Nanobody design against a ComEA family DNA-binding protein

A helical glutamate, met by both a salt bridge and a hydrogen bond from the starting nanobody, marks the site on this ComEA family DNA-binding protein from Candidatus Cyanaurora vandensis. However plausible, all structures and binding effects here are computed predictions, not measurements.

Target: QHKKHVTIHHKHRRPALGDAPTVRSAPLKPDAPKTVKSSTVVVDLNRATATELQQVKGIGKATADKIMAGRPYTAPTELVTKKVMSQKQFDKYKAQFTVTQ

Starting nanobody: QVQLQQSGGGLVQAGGSLRLSCAASGRISSDDSMGWFRQAPGKEREFVGGIRWGSGFLTYADSVRGRFTISRDDAKATVYLQMNSLKPEDTAVYYCATYTYVFGIVEEDEVDIWGQGTQVTVSS

This is the structural model for those sequences.
């Protein structure tokens, strides 16, 4: 119960396991009709942490490890040519991948 | 300490595009994020999207997915919001923000520093 934000909350520090952020603290009882706050993420194949890569639906630890082992990438399509994932998997999630230098 | 100076904004017709900028007066740590919120008349301030400074990890509210793009220029300590396919519902005051990196939607009480806000008005 933080004094500045009285009844709502205090700044919630997130201990990290490695580079992973902790699940954000939210009110325990969100309003039911609009309880789902949804978002989408985009990951940089050369810079994202393993935990950030796993935020893309369909990417687990094994795939994230393969992505990191295949660095560097010059284009997201190299995920397929380097056999990190199938073309079908890539097409499903390709909007969530980027490559910067 | 750090101050955020916003620029851009204004009046645009539906379907149009607009680019907002936000420059920080100092360095942004690689573990921090910069992002954007908006507040329409009579509504609460809501998260639009943000970028983790070091990794480039992007999060967008689904309401703007595919229409808005966030990018940054590290040398200028500046974050951008490119808004395309604008709708009258996008009319709001847009605020730049800094915050400690978190997963998911960022709540306004998690923000460390706010920019001054800039009006975006999308006419039908």
């Amino acid at each position: 119960q933080h004094k500045k934000h009285v009844t709502i909350h205090h700044k919630h520090r997130r201990p990290a396991l490695g580079d992973a952020p902790t699940v954000r603290s939210a009110p325990l009882k969100p309003d039911a009709p609009k309880t789902v706050k949804s978002s989408t993420v985009v990951v940089d194949l050369n810079r994202a942490t393993a935990t950030e890569l796993q935020q893309v639906k369909g990417i687990g630890k094994a795939t994230a490890d393969k992505i990191m082992a295949g660095r560097p990438y010059t284009a997201p399509t190299e995920l397929v040519t380097k056999k990190v994932m199938s073309q079908k998997q890539f097409d499903k999630y390709k909007a969530q991948f980027t490559v910067t230098q | 300490q750090v101050q955020l100076q916003q620029s851009g904004g204004g009046l645009v017709q539906a379907g149009g595009s607009l680019r907002l900028s936000c420059a920080a007066s100092g360095r942004i740590s690689s573990d921090d994020s910069m992002g954007w919120f908006r507040q329409a008349p009579g509504k609460e301030r809501e998260f639009v999207g943000g970028i983790r400074w070091g990794s480039g990890f992007l999060t967008y509210a689904d309401s703007v997915r595919g229409r808005f793009t966030i990018s940054r220029d590290d040398a200028k300590a500046t974050v951008y919001l490119q808004m395309n396919s604008l709708k009258p519902e996008d009319t709001a005051v847009y605020y730049c923000a800094t915050y400690t990196y978190v997963f998911g939607i960022v709540e306004e009480d998690e923000v460390d520093i706010w920019g001054q806000g800039t009006q975006v008005t999308v006419s039908s």

Numbering is sequential along each chain, not an antibody scheme. The glutamate is target E52, and its partners are binder R52 and S55 in CDR2. Binder L58, Y60 and D62 form backbone hydrogen bonds with target V42, T40 and S38, respectively. All mutations are in the binder, and the parent is the best design so far.

1. F103->E and V106->M change CDR3, where F103 rests on target T51 and Q55 and V106 has no steady contact. Given these mutations, the model would expect greatly diminished binding. No reliable pose emerges, perhaps because a carboxylate replaces a packing ring near the acidic target E52.

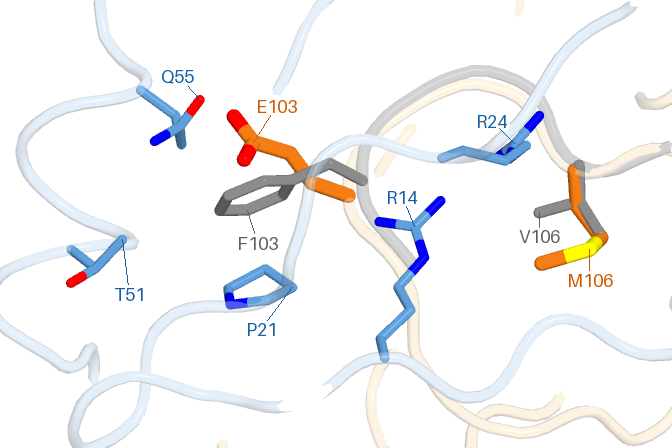
F103->E and V106->M with target R14, P21, R24, T51 and Q55, showing old side chains in gray, new in orange and target residues in blue. Only one of the repeated predictions is pictured each time, with dashes for its possible hydrogen bonds; the text follows the consensus of the predictions, so the two can differ.

2. G54->Q and F57->S change CDR2. G54 grazes target R47, while F57 lies against target V41, V43, E52 and Q55. In the prediction, this candidate looks like a far worse binder than the parent. It cannot be placed with confidence, plausibly because serine cannot cover the valines as a ring does, though Q54 may contribute.

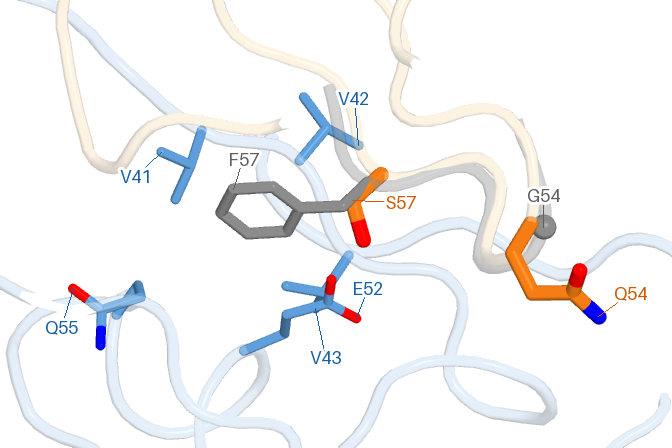
F57->S and G54->Q on the parent's pose, with target V41, V43, E52 and Q55.

3. E107->D, E108->G and D109->L rewrite an acidic CDR3 stretch with no steady target contact. For this trio, the model expects binding to rise, and the candidate becomes the parent. In a shifted pose, L109 packs against target V36, D107 brushes target K34 and T35, and G108 brushes K34. Framework F37 and F47 gain packing with target P33 and V36, respectively, and binder R65 hydrogen-bonds to target T40. Less charge and more nonpolar surface probably suit this proline and valine, though no mutation is isolated.

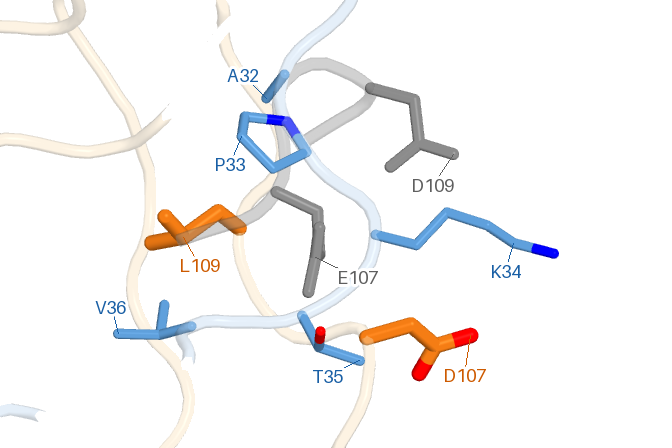
E107->D and D109->L beside target A32 through V36.

4. D31->S, G56->D and D112->Y span all three CDRs. Neither original aspartate has a steady contact, and G56 just reaches target V42. The variant is predicted to associate far less readily than the parent. Its pose is uncertain, leaving no contacts to show which mutation is responsible.

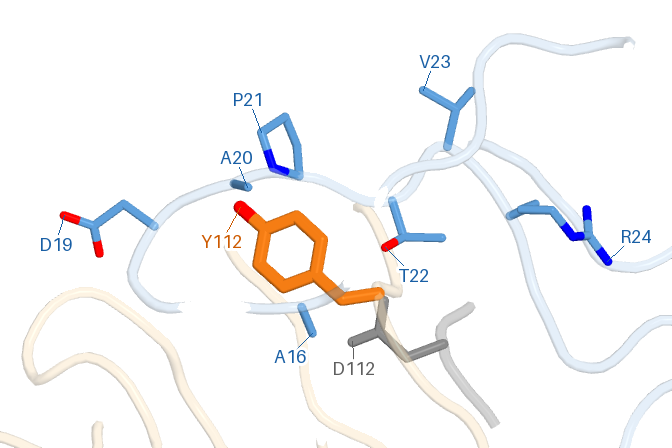
D112->Y with target A16 and D19 through R24.

5. R52->H and S55->Y replace the salt bridge and hydrogen bond partners of target E52. With both mutations, the modelled association seems to deteriorate sharply. No dependable pose remains. Histidine is shorter than arginine and mostly neutral, and tyrosine is much bulkier than serine, so the glutamate likely loses both interactions.

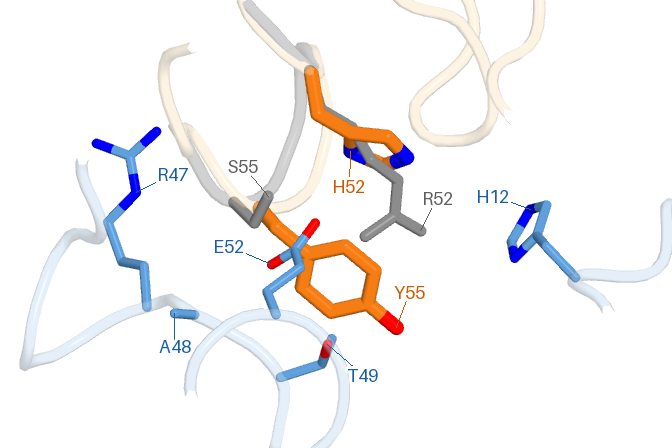
S55->Y and R52->H on the parent's pose, with target R47, T49 and E52.

6. V102->L and D107->G alter CDR3. V102 has no steady contact in this parent, and D107 lightly touches target K34 and T35. Given this pair, the model would expect much weaker binding. The complex is poorly defined. Losing a charge near the lysine, or loosening the loop with consecutive glycines, could matter, but such light contacts explain little.

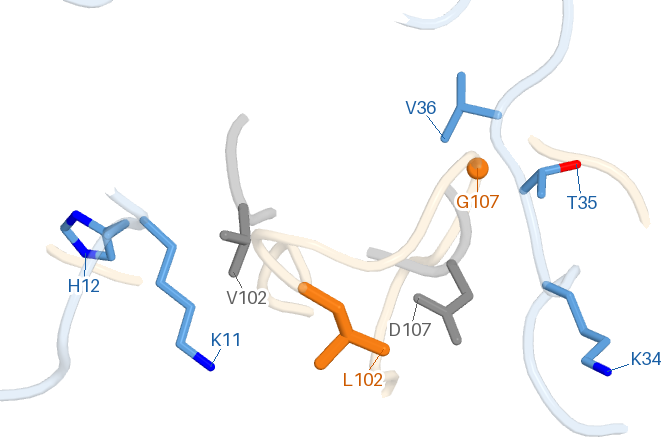
D107->G and V102->L on the parent's pose, with target K11, H12, K34 and T35.

7. S55->M and F103->A replace a hydroxyl bonded to target E52 and a ring lying against target T51, E52 and Q55. To the model, the variant looks like a much poorer binder than the parent. It finds no convincing pose, and either the lost hydrogen bond or the reduced packing could be the cause.

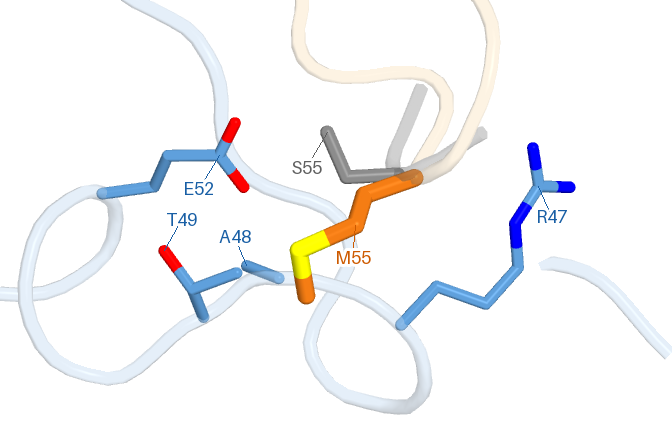
S55->M on the parent's pose, with target R47, A48, T49 and E52.

8. S55->R and G104->H enlarge the serine bonded to target E52 and a CDR3 glycine without steady contacts. For these mutations, the model expects binding to fall steeply. The binder has no reliable placement. Arginine could in principle pair with the glutamate, but may be too long here or repelled by target R47, and H104 may also distort CDR3.

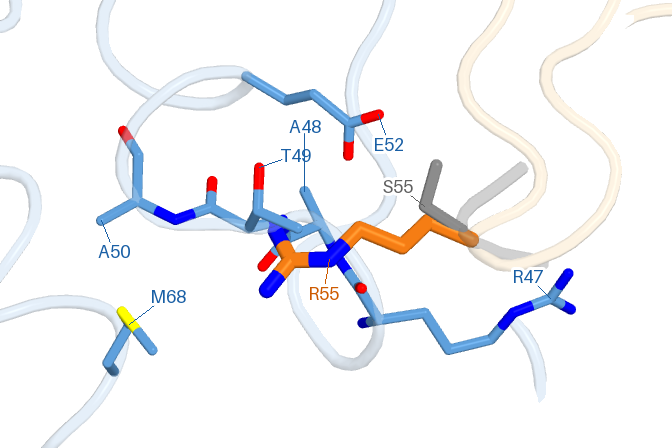
S55->R on the parent's pose, with target R47 through A50 and E52.

9. G56->S and T59->I change CDR2 along the target strand, where G56 skims V42 and T59 skims S39, T40 and V41. This candidate is predicted to associate more readily than the parent and replaces it. The pose shifts, with S56 lightly touching target V42, D44 and R47 and I59 keeping threonine's slight contacts. Isoleucine may suit the nonpolar V41, but the contacts do not clearly explain the gain.

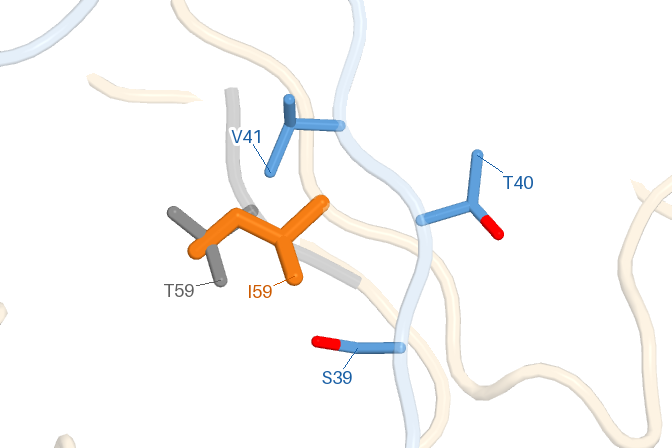
T59->I beside target S39, T40 and V41.

10. S55->H and V111->K replace the hydrogen bond partner of target E52 and a CDR3 valine with no steady contact. With this pair, the computed association seems to worsen greatly. No pose is trustworthy. An imidazole may not fit where the small hydroxyl does, although the lysine's effect cannot be separated.

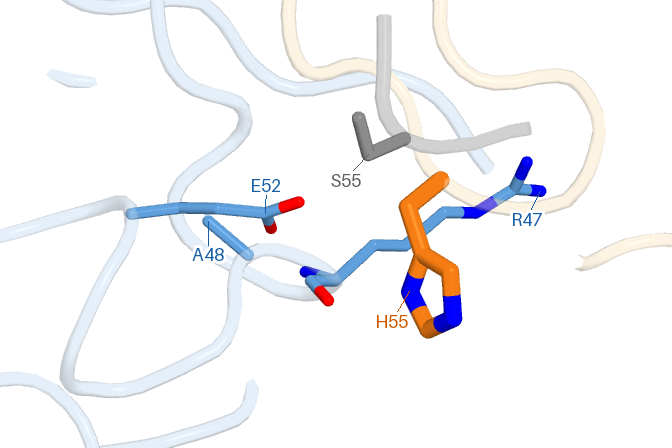
S55->H with target R47, A48 and E52.

11. G54->Y, S55->H and L109->Q come together. G54 grazes target R47, S55 bonds to target E52, and L109 has no steady contact in this parent. Given all three, the model would expect severely reduced binding. In a shifted pose, Y54 still grazes R47, Q109 stays free, and H55 only brushes E52 and its neighbors. Binder Y101 gains a hydrogen bond to target E52, and binder D62 one to the backbone of target S39. These apparently fail to offset the lost serine bond or the added bulk.

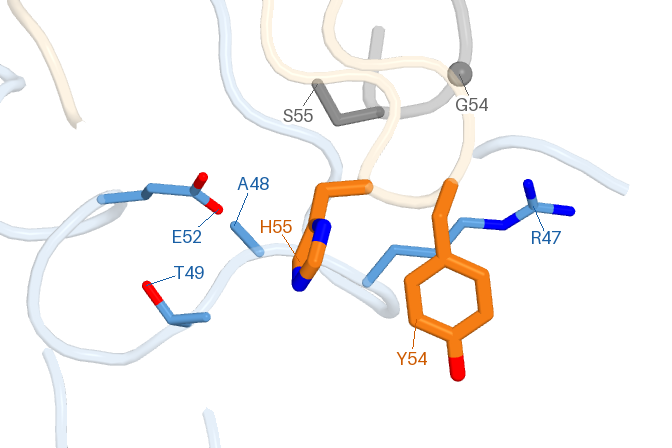
S55->H and G54->Y with target R47, A48, T49 and E52.

12. L58->V and D107->S shorten two side chains. L58 meets target V42 through both packing and a backbone hydrogen bond, and D107 now just reaches target Q55. As modelled, the variant looks like a far weaker binder than the parent. The pose moves, S107 skims target K34 and T35, and V58 keeps the backbone bond but loses the packing. Leucine's reach may matter, as may the charge at 107, also removed in candidate 6.

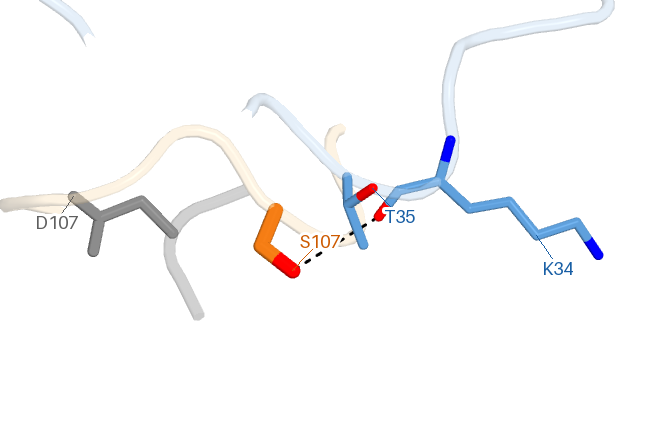
D107->S with target K34 and T35.

13. F57->N and L109->W replace the ring covering target V41, V43, E52 and Q55 and a leucine without steady contacts. For this combination, the model expects binding to drop sharply. No credible pose results. As in candidate 2, a small polar residue at 57 probably leaves the valines uncovered, though tryptophan's bulk could also interfere.

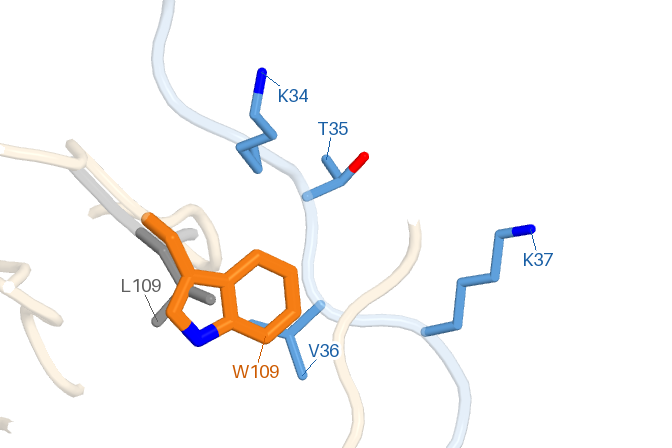
L109->W on the parent's pose, with target K34 through K37.

14. I105->V and E110->K trim one CDR3 side chain and reverse another's charge, and neither has a steady contact in the parent. With these mutations, the predicted association seems to improve, and the candidate becomes the parent. Neither new residue contacts the target steadily, but the pose shifts, so that binder Y101 packs against target V36 and binder G108 forms a backbone hydrogen bond with target K34. The benefit is presumably indirect, through the shape of CDR3.

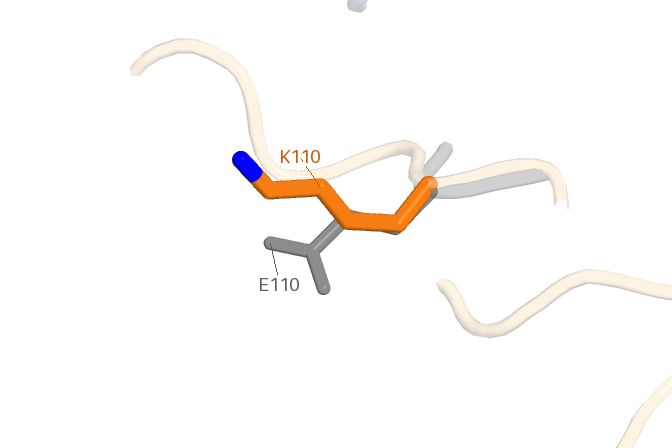
E110->K, with no target residue close enough to draw.

15. L109->D and V111->E put acids into CDR3. L109 now lies against target P33, K34 and T35, with a backbone hydrogen bond to K34, and V111 rests on target A32. The variant is expected to associate less readily than the parent. Neither acid holds a contact in the shifted pose. Binder Y101, G108 and W114 lose their contacts with target V36, K34 and A32, respectively, although binder V106 picks up V36. Despite its lysine, this target loop seems to prefer nonpolar partners here.

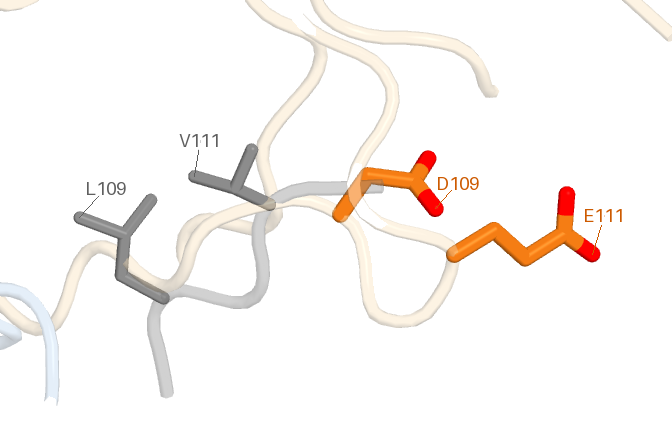
L109->D and V111->E, with no target residue near enough to show.

16. F103->N and D112->A replace a ring that now packs only against target Q55 and an aspartate without steady contacts. Given these mutations, the model would expect essentially unaltered binding, and the parent stays. Neither new residue makes a steady contact, and binder W114 leaves target A32. Binder V105 moves onto target T51, E52 and Q55 as the pose shifts, which may compensate for the ring.

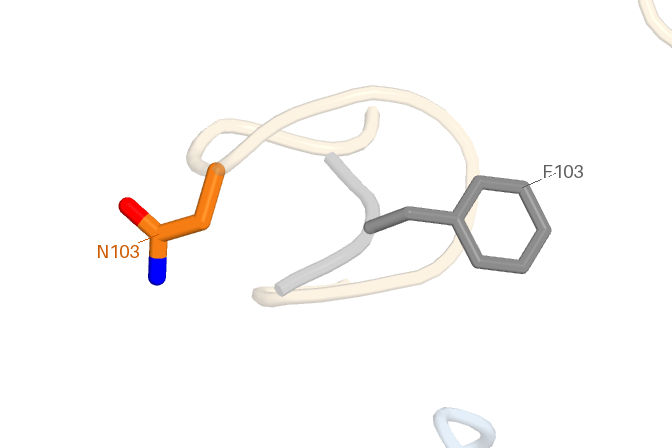
F103->N, with no target residue within drawing range.

The best design is candidate 14, predicted to bind far better than the start and with a confidently modelled interface. It carries G56->S, T59->I, I105->V, E107->D, E108->G, D109->L and E110->K.

Final nanobody: QVQLQQSGGGLVQAGGSLRLSCAASGRISSDDSMGWFRQAPGKEREFVGGIRWGSSFLIYADSVRGRFTISRDDAKATVYLQMNSLKPEDTAVYYCATYTYVFGVVDGLKVDIWGQGTQVTVSS

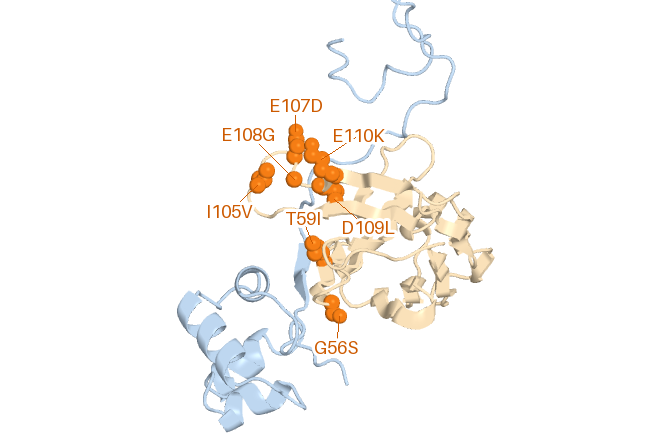
The final complex, with the target pale blue, the binder pale orange and side chains that differ from the start as orange spheres.

The predictions favor a binder that meets target E52 with a long cation at R52 and a small hydroxyl at S55, and covers target V41 and V43 with the ring of F57. Along the target strand, binder L58, Y60 and D62 supply backbone hydrogen bonds, L58 and I59 add aliphatic packing, and R65 bonds to target T40.

They also favor largely nonpolar cover for the target loop from P30 to V36, supplied by binder F37, F47, Y101, L109, V111 and W114, with backbone bonds from G108 and L109 to target K34. Binder F103 appears replaceable when another nonpolar residue takes its place.

The changes to avoid are bulky residues at binder 55, small polar ones at 57 and acids at 109 and 111, with caution about shortening R52 or L58 or removing the charge of D107. Every candidate combines mutations, so each of these preferences remains an inference.